The binder covers a broad patch of strands, loops and short helices on its target, where exposed aromatic and aliphatic side chains lie among charged ones. The target is a replication protein A 70 kDa DNA-binding subunit D-like protein from Arachis, possibly a single domain of it, and the binder is a 63-residue helical minibinder.

Target sequence: MPLVCGQPVSDEEDFLRLSVYKTIAEIKEHNQDAVFVTAGTIKEVETEFGWWYKGCKKCRRGLKELDKKYFCPNCIRDYGFYEPRYIIHIRVIDHTDAASFVLFDGEAAKFLGVSAKDLRQSCVTKGVEKNSCPEEINKLRDIKFIFKVQLKMRNLNSYEPYAIHVLRMTNENSLVSAFLDKYNPDTVIPSV

Starting binder: GESESESGSESREARLYREAMVELANDIAEPMRENGIKDPRKIARLYYLYFVRYFGEDDEENQ

Folding the sequences together gives this model.
């Protein structure tokens, strides 16, 4: 958050005034690391990538189970415990294109109203199959959101040279409406 | 640490780090084999996801 004046930036200021709008097609063609705001509908949760990981309680990075403990390569130590954290791949579409965004723990927990830890515990208590994605995550589907995203240009290969990380998202009706009114793109139903 | 006291041997933390690197490579390769993942876009996402999750910069962990 910008701290020039010592005040946190509101969602209204961030989405409506301080950020650069791009369509999904424009984001995919940008060719540089950047931060944009956009609007889109989540059409699918890409569950083949899972929905959670074993997180380090100190630094939030992934842990590897080694020596019957949970080793953090970032902290260079192991722990007897981990904290489940969300990582959710979503397919987002607007009137110009579709792309996969990565939704991380903070925004996922905020929207879903339940932590990854509690959701995992609920699944265990209900006897839900270990590999299935819980139904609560399906609440994301078919909802139009506005997103603040970080475009990461990774030249790992030419097939998917970018990653799109969700920094913030909201579906609050008044804010979404104000966003669409300001940027008045053709918001007619997009082609998939 | 004390390089002289650890000269000629690998510390436990160094071994665990090395083993974690090996496990990361297996973590990427195994889903491709077992799930039949052949779409280059999905493969690229697995590489990015695993690398950044364990070794990414601090700002990417402001989640």
């Amino acid at each position: 958050m910008p701290l020039v004046c010592g005040q946190p930036v509101s969602d209204e200021e961030d989405f409506l005034r301080l950020s650069v709008y791009k369509t999904i097609a424009e984001i995919k063609e940008h060719n540089q690391d950047a931060v944009f705001v956009t609007a889109g509908t989540i059409k699918e949760v890409e569950t083949e990538f899972g929905w959670w990981y074993k997180g380090c309680k100190k630094c939030r990075r992934g842990l590897k189970e080694l020596d019957k403990k949970y080793f953090c390569p970032n902290c260079i130590r192991d722990y007897g415990f981990y904290e489940p954290r969300y990582i959710i791949h979503i397919r987002v579409i607007d009137h110009t294109d579709a792309a996969s965004f990565v939704l991380f723990d903070g925004e996922a927990a905020k929207f879903l109203g339940v932590s990854a830890k509690d959701l995992r515990q609920s699944c265990v208590t209900k006897g839900v199959e270990k590999n299935s994605c819980p139904e609560e995550i399906n609440k994301l589907r078919d909802i139009k959101f506005i997103f603040k995203v970080q475009l990461k240009m990774r030249n790992l290969n030419s097939y998917e040279p970018y990653a799109i990380h969700v920094l913030r998202m909201t579906n609050e009706n008044s804010l979404v409406s104000a966003f669409l009114d300001k940027y008045n793109p053709d918001t007619v139903i997009p082609s998939v | 640490g004390e390089s002289e006291s650890e000269s000629g041997s690998e510390s436990r933390e160094a071994r665990l780090y090395r083993e974690a690197m090996v496990e990361l490579a297996n973590d990427i390769a195994e889903p491709m084999r077992e799930n039949g993942i052949k779409d280059p876009r999905k493969i690229a996402r697995l590489y990015y996801l695993y690398f950044v999750r364990y070794f990414g910069e601090d700002d990417e962990e402001n989640q």

All structures and binding outcomes here are computed, and none is measured. Each trial makes substitutions in the parent, the best design so far, and is judged against it. At the start, binder helix 1 lies along target Lys64, Leu66, Phe71 and Pro73, while helix 2 crosses target Phe49 and reaches His165.

In the first trial, K42A is expected to weaken binding greatly. Binder Lys42, in helix 2, forms a salt bridge with target Glu48 and rests against Phe49. Alanine has neither the charge nor the reach to do this, and the variant cannot be placed reliably on the target, suggesting that Lys42 helps anchor the helix.

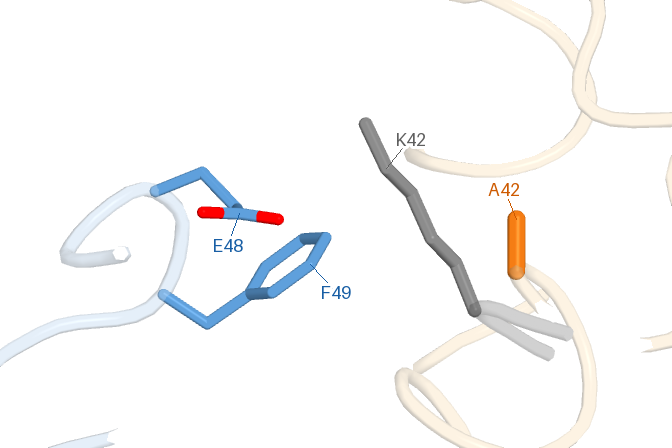
K42A near target Glu48 and Phe49, with the old side chain gray, the new one orange and target residues blue. These views use one predicted model apiece and draw its polar contacts as dashes; a bond that most other predictions lack is treated as absent in the text.

The Y17K variant's predicted affinity decreases. Binder Tyr17, in helix 1, lies against target Phe71 and Pro73. The variant's position on the target is uncertain, but a flexible, charged lysine is probably a poor replacement for a ring on this nonpolar surface.

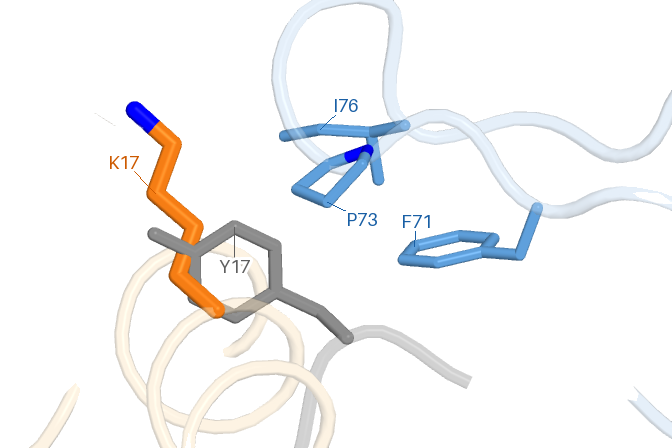
Y17K near target Phe71, Pro73 and Ile76.

Taken on its own, P31R appears to favor binding strongly in the model. Binder Pro31, in helix 1, has no lasting contact with the target. Arginine reaches target Phe49 and hydrogen-bonds to the backbone of Glu48, although binder Glu23 leaves target Lys64. The gain may reflect both the longer reach and the removal of a proline, which disrupts helical hydrogen bonding. This variant becomes the parent.

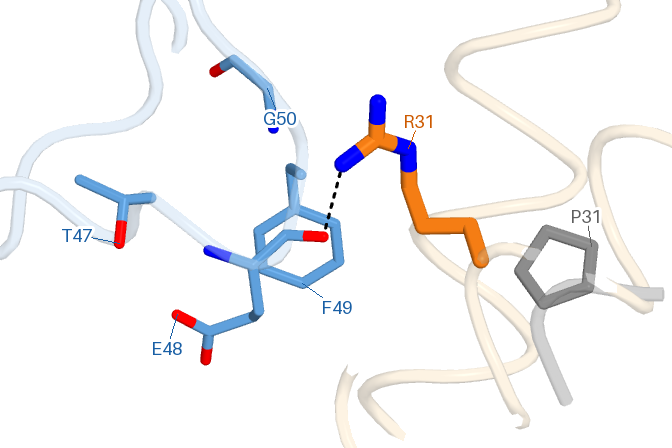
P31R near target Thr47, Glu48, Phe49 and Gly50.

The pair L24I and R45K is predicted to be affinity-enhancing. Binder Ile24 touches target Lys64, as leucine does. In helix 2, Lys45 preserves the arginine's salt bridge to target Glu160, adds one to Glu46 and hydrogen-bonds to Ser100, despite approaching the positive Arg91. Binder Glu57 also pairs with target Lys152 and Arg154. Better charge pairing may explain the gain, though neither substitution is tested alone. Both are carried forward.

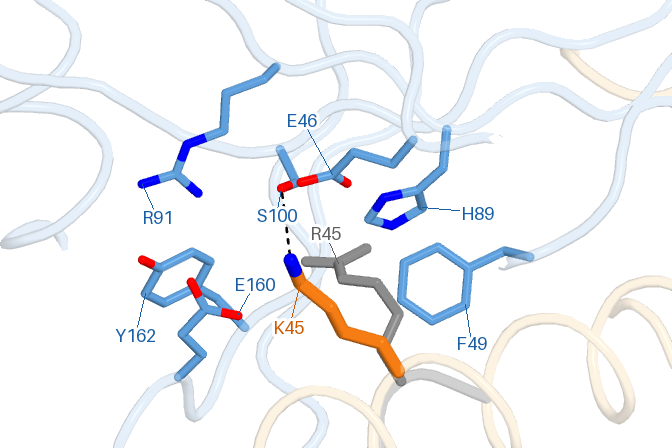
R45K near target Glu46, Phe49, His89, Arg91, Ser100 and Glu160.

Modeling suggests that, upon R53Y, the binder loses affinity. Binder Arg53, in helix 2, leans on target Tyr53. The new tyrosine meets target Ile87 and the Phe49 backbone instead, keeping the backbone hydrogen bond to Gly62. Binder Glu57 loses its salt bridge to target Lys152, which may offset the new contacts. The parent stands.

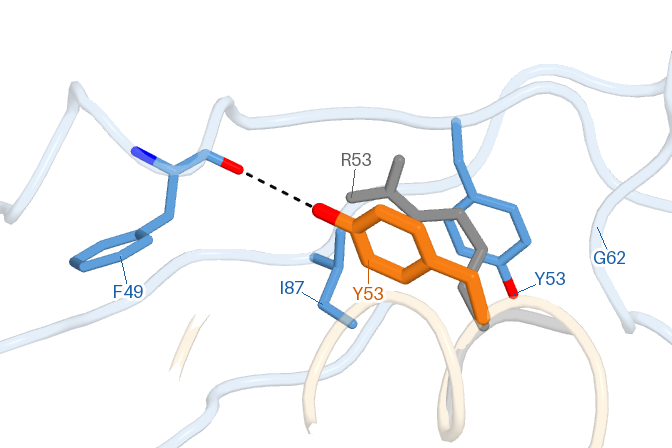
R53Y near target Phe49, Tyr53, Gly62 and Ile87.

The variant with N26D, R31L and K45L is predicted to bind worse. Binder position 26 stays clear of the target. Leu31 still touches target Phe49 but cannot hydrogen-bond to Glu48, and Leu45 retains His89 while giving up Glu46, Glu160 and Ser100. Leucine seems ill suited to these polar surroundings, though the individual costs are unknown.

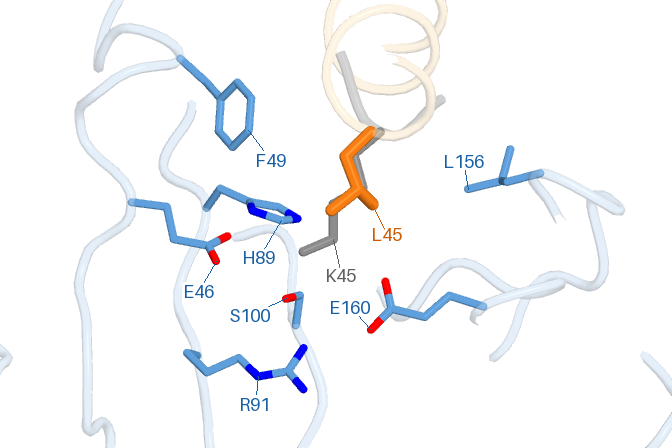
K45L near target Glu46, Phe49, His89, Arg91, Ser100 and Glu160.

Together, Y54I and N62W are expected to weaken binding. Binder Tyr54, in helix 2, spans target Gly62, Leu63, Lys64 and Pro73, whereas the smaller isoleucine reaches only Gly62 and Pro73. In helix 3, Trp62 engages target Tyr53 and Arg60, improving on the asparagine's glancing contacts, but binder Arg31 loses its hydrogen bond. The losses apparently outweigh the additions.

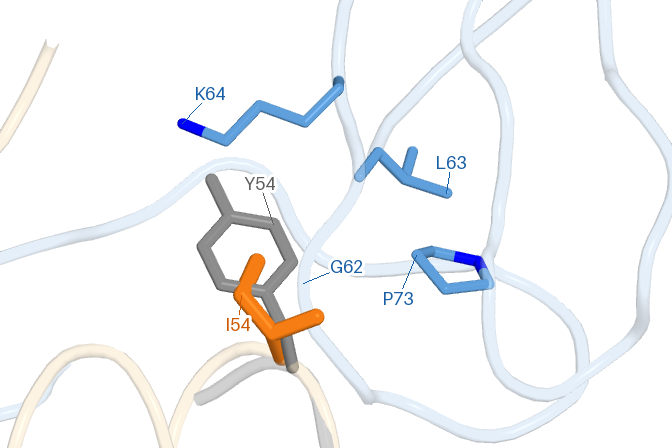
Y54I near target Gly62, Leu63, Lys64 and Pro73.

The F55E variant's computed affinity falls sharply. Binder Phe55, at the end of helix 2, only grazes target Arg61 and Pro73. Glutamate makes a backbone hydrogen bond to Arg61, while binder Ile24 leaves target Lys64 and Glu23 meets it. These changes do not explain so large a loss; perhaps the ring supports the binder's own fold.

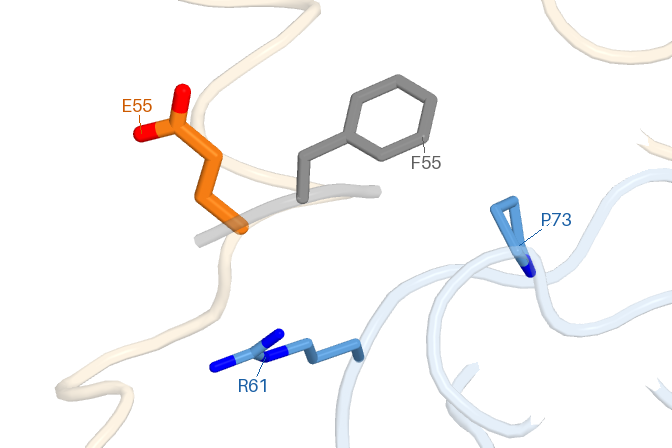
F55E near target Arg61 and Pro73.

Taken together, D27A, R41K and L46A appear to disfavor binding strongly in the model. In the parent, Asp27 pairs with target Lys64, Arg41 lies against Tyr159, and Leu46 touches Phe49. The alanines remove a charge and a nonpolar contact, but no dependable complex emerges, and the cost cannot be assigned to any one substitution.

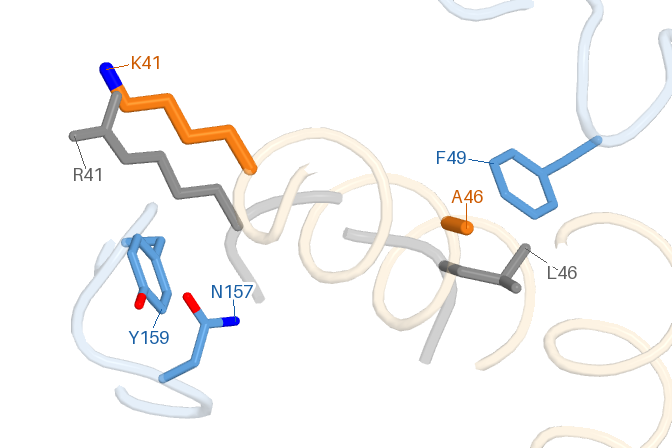
R41K and L46A near target Phe49, Asn157 and Tyr159.

The set K45R, L46R and Y48G, all in helix 2, is predicted to be strongly affinity-reducing. Binder Arg45 keeps the lysine's salt bridges, and Arg46 still reaches target Phe49. Gly48, however, gives up the tyrosine's contact with target Ala163 and hydrogen bond to His165, and hardly reaches Leu156. Binder Asp27 also parts from target Lys64. Losing the ring for a helix-destabilizing glycine is a plausible cause, though it is not isolated.

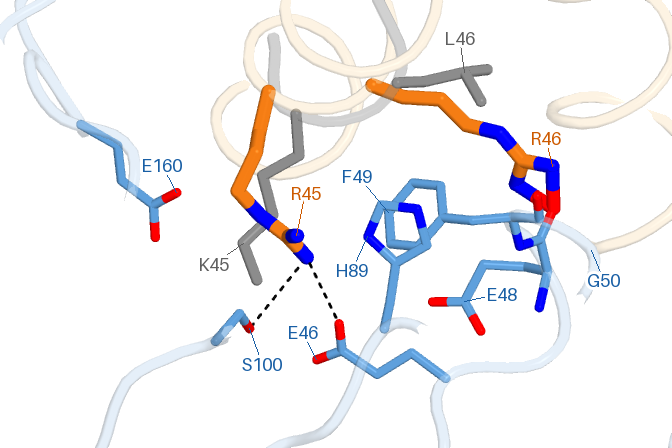
K45R and L46R near target Glu46, Glu48, Phe49, Ser100 and Glu160.

Modeling suggests that, with E23R, D27A and F55Y, the binder loses much of its affinity. Binder Glu23 and Phe55 have only marginal target contacts, while Asp27 pairs with target Lys64. The variant has no well-defined placement, but removing two acids and adding an arginine near that lysine probably spoils the charge match.

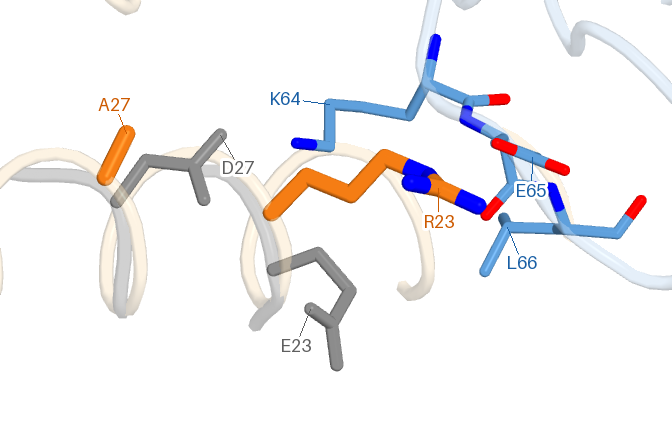
E23R and D27A near target Lys64, Glu65 and Leu66, with the variant laid onto the parent's pose.

The variant with Y17M, A20W and K42W is predicted to bind far worse. Binder Met17 keeps target Pro73 but loses Phe71 and Ile76. Trp20 leaves the alanine's contact with Phe71 and spreads across Gly62 to Lys64 and Pro73, while Trp42 touches Phe49 but forfeits the Glu48 salt bridge. The binder shifts, and helix 1 loses Leu66 and a salt bridge to Asp67, possibly because tryptophan is too bulky at position 20.

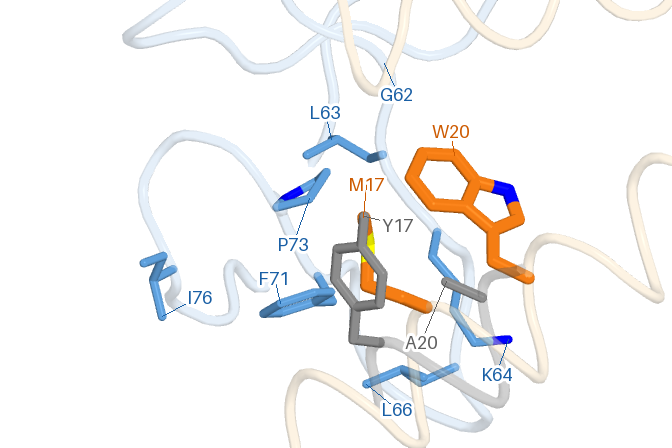
A20W and Y17M near target Lys64, Leu66, Phe71, Pro73 and Ile76.

P40H with K42R is expected to leave binding about as it is. Binder His40 reaches target Tyr159, which proline does not steadily touch in this parent. Arg42 preserves the salt bridge to target Glu48 and adds contact with Phe49, suggesting that either long, basic side chain can serve. The pair is not carried forward.

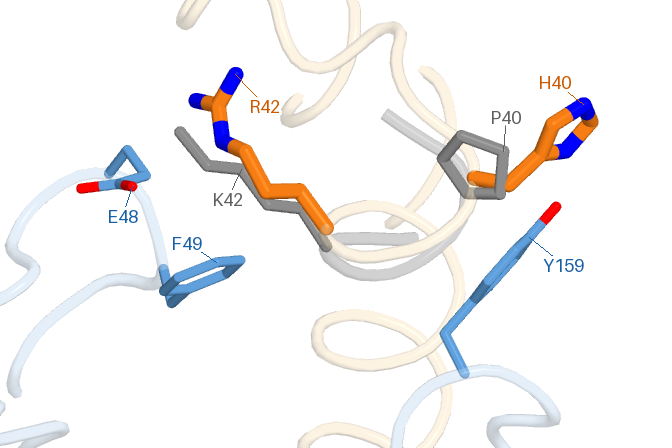
K42R and P40H near target Glu48, Phe49 and Tyr159.

With R31L, K42L and R53Y, predicted affinity drops steeply. The leucines cannot supply the hydrogen bond and salt bridge that binder Arg31 and Lys42 make with target Glu48, and R53Y is already unfavorable alone. The model finds no trustworthy arrangement, so the new contacts are unknown.

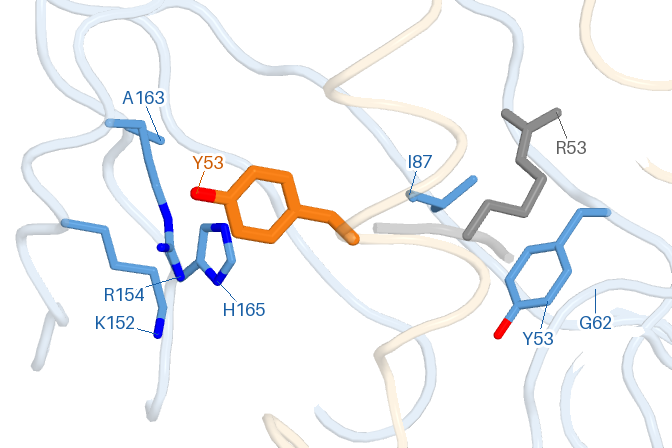
R53Y near target Tyr53, Gly62 and Ile87, with the variant laid onto the parent's pose.

As a group, D27E, L49A and E61L appear to favor binding in the model. Binder Glu27 maintains the salt bridge to target Lys64, while Ala49 largely withdraws from the leucine's contacts with Phe49, His89 and Val102. In helix 3, position 61 moves from target Leu167 to Arg60, Arg61 and Phe104, adding a backbone hydrogen bond to Arg85. Binder Arg53 and Tyr54 gain contacts, though Arg31 loses its hydrogen bond. Better seating of helix 3 may be responsible, but the credit cannot be divided. This variant becomes the parent.

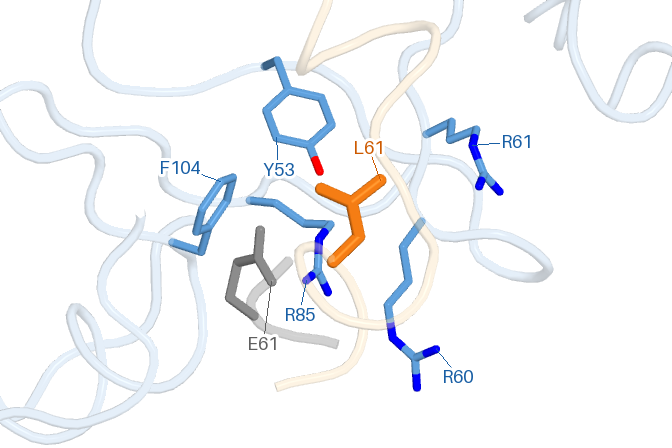
E61L near target Tyr53, Arg60, Arg61, Arg85 and Phe104, with the old binder laid onto the new pose.

The combination L46W, V52R and N62Y is predicted to be strongly affinity-reducing. Binder Trp46 still meets target Phe49, but Arg31 no longer does, and Asn35 and Ile37 leave Glu48. Arg52 trades the valine's contact with target Phe104 for a place near the positive Lys152 and Arg154. Tyr62, like asparagine, hydrogen-bonds to target Arg60. Crowding and charge repulsion may both contribute.

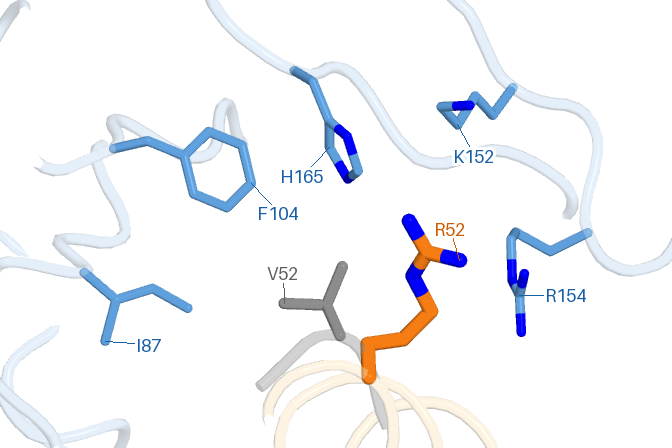
V52R near target Ile87, Phe104, Lys152, Arg154 and His165.

Modeling suggests that, with A20S, R31K and R53N, the binder loses a great deal of affinity. In the parent, Ala20 sits against target Lys64 and Phe71, Arg31 against Phe49, and Arg53 against Tyr53 and Ile87. Serine adds polarity and the other replacements shorten the reach, but without a credible bound structure the cause remains uncertain.

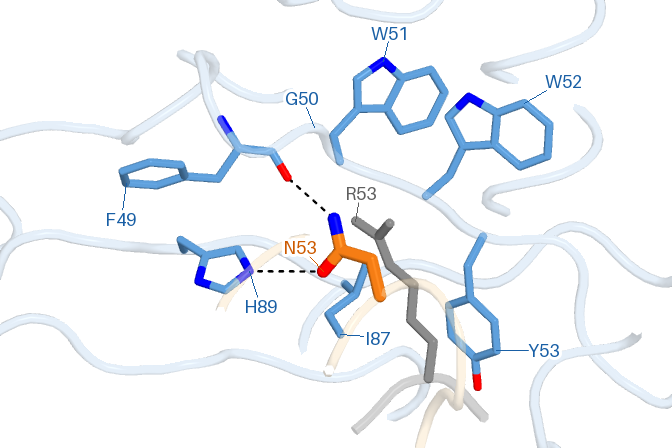
R53N near target Phe49, Tyr53, Ile87 and His89.

The best design carries L24I, D27E, P31R, R45K, L49A and E61L. It is predicted to bind far better than the starting binder, with a confidently modeled interface.

Final binder: GESESESGSESREARLYREAMVEIANEIAERMRENGIKDPRKIAKLYYAYFVRYFGEDDELNQ

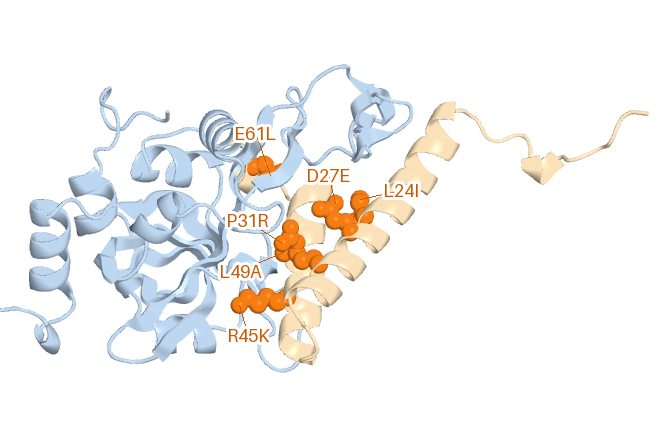
The final complex, with the target pale blue, the binder pale orange and side chains that differ from the start as orange spheres.

Against this target, the predictions favor nonpolar contact framed by matched charges. The clearest evidence, from single substitutions, supports tyrosine at binder position 17 against target Phe71 and Pro73, arginine at 31 beside Phe49, a long basic side chain at 42 for Glu48, arginine at 53 and phenylalanine at 55. Combined substitutions more tentatively support a small residue at 20, an acid at 27 for target Lys64, lysine at 45 for Glu46, tyrosines at 48 and 54, and leucine at 61 beside Phe104, accompanied by alanine at 49. The predictions argue against proline at 31, charge in place of the rings at 17 and 55, loss of the positive charge facing target Glu48, and probably new positive charge near target Lys64, Lys152 or Arg154.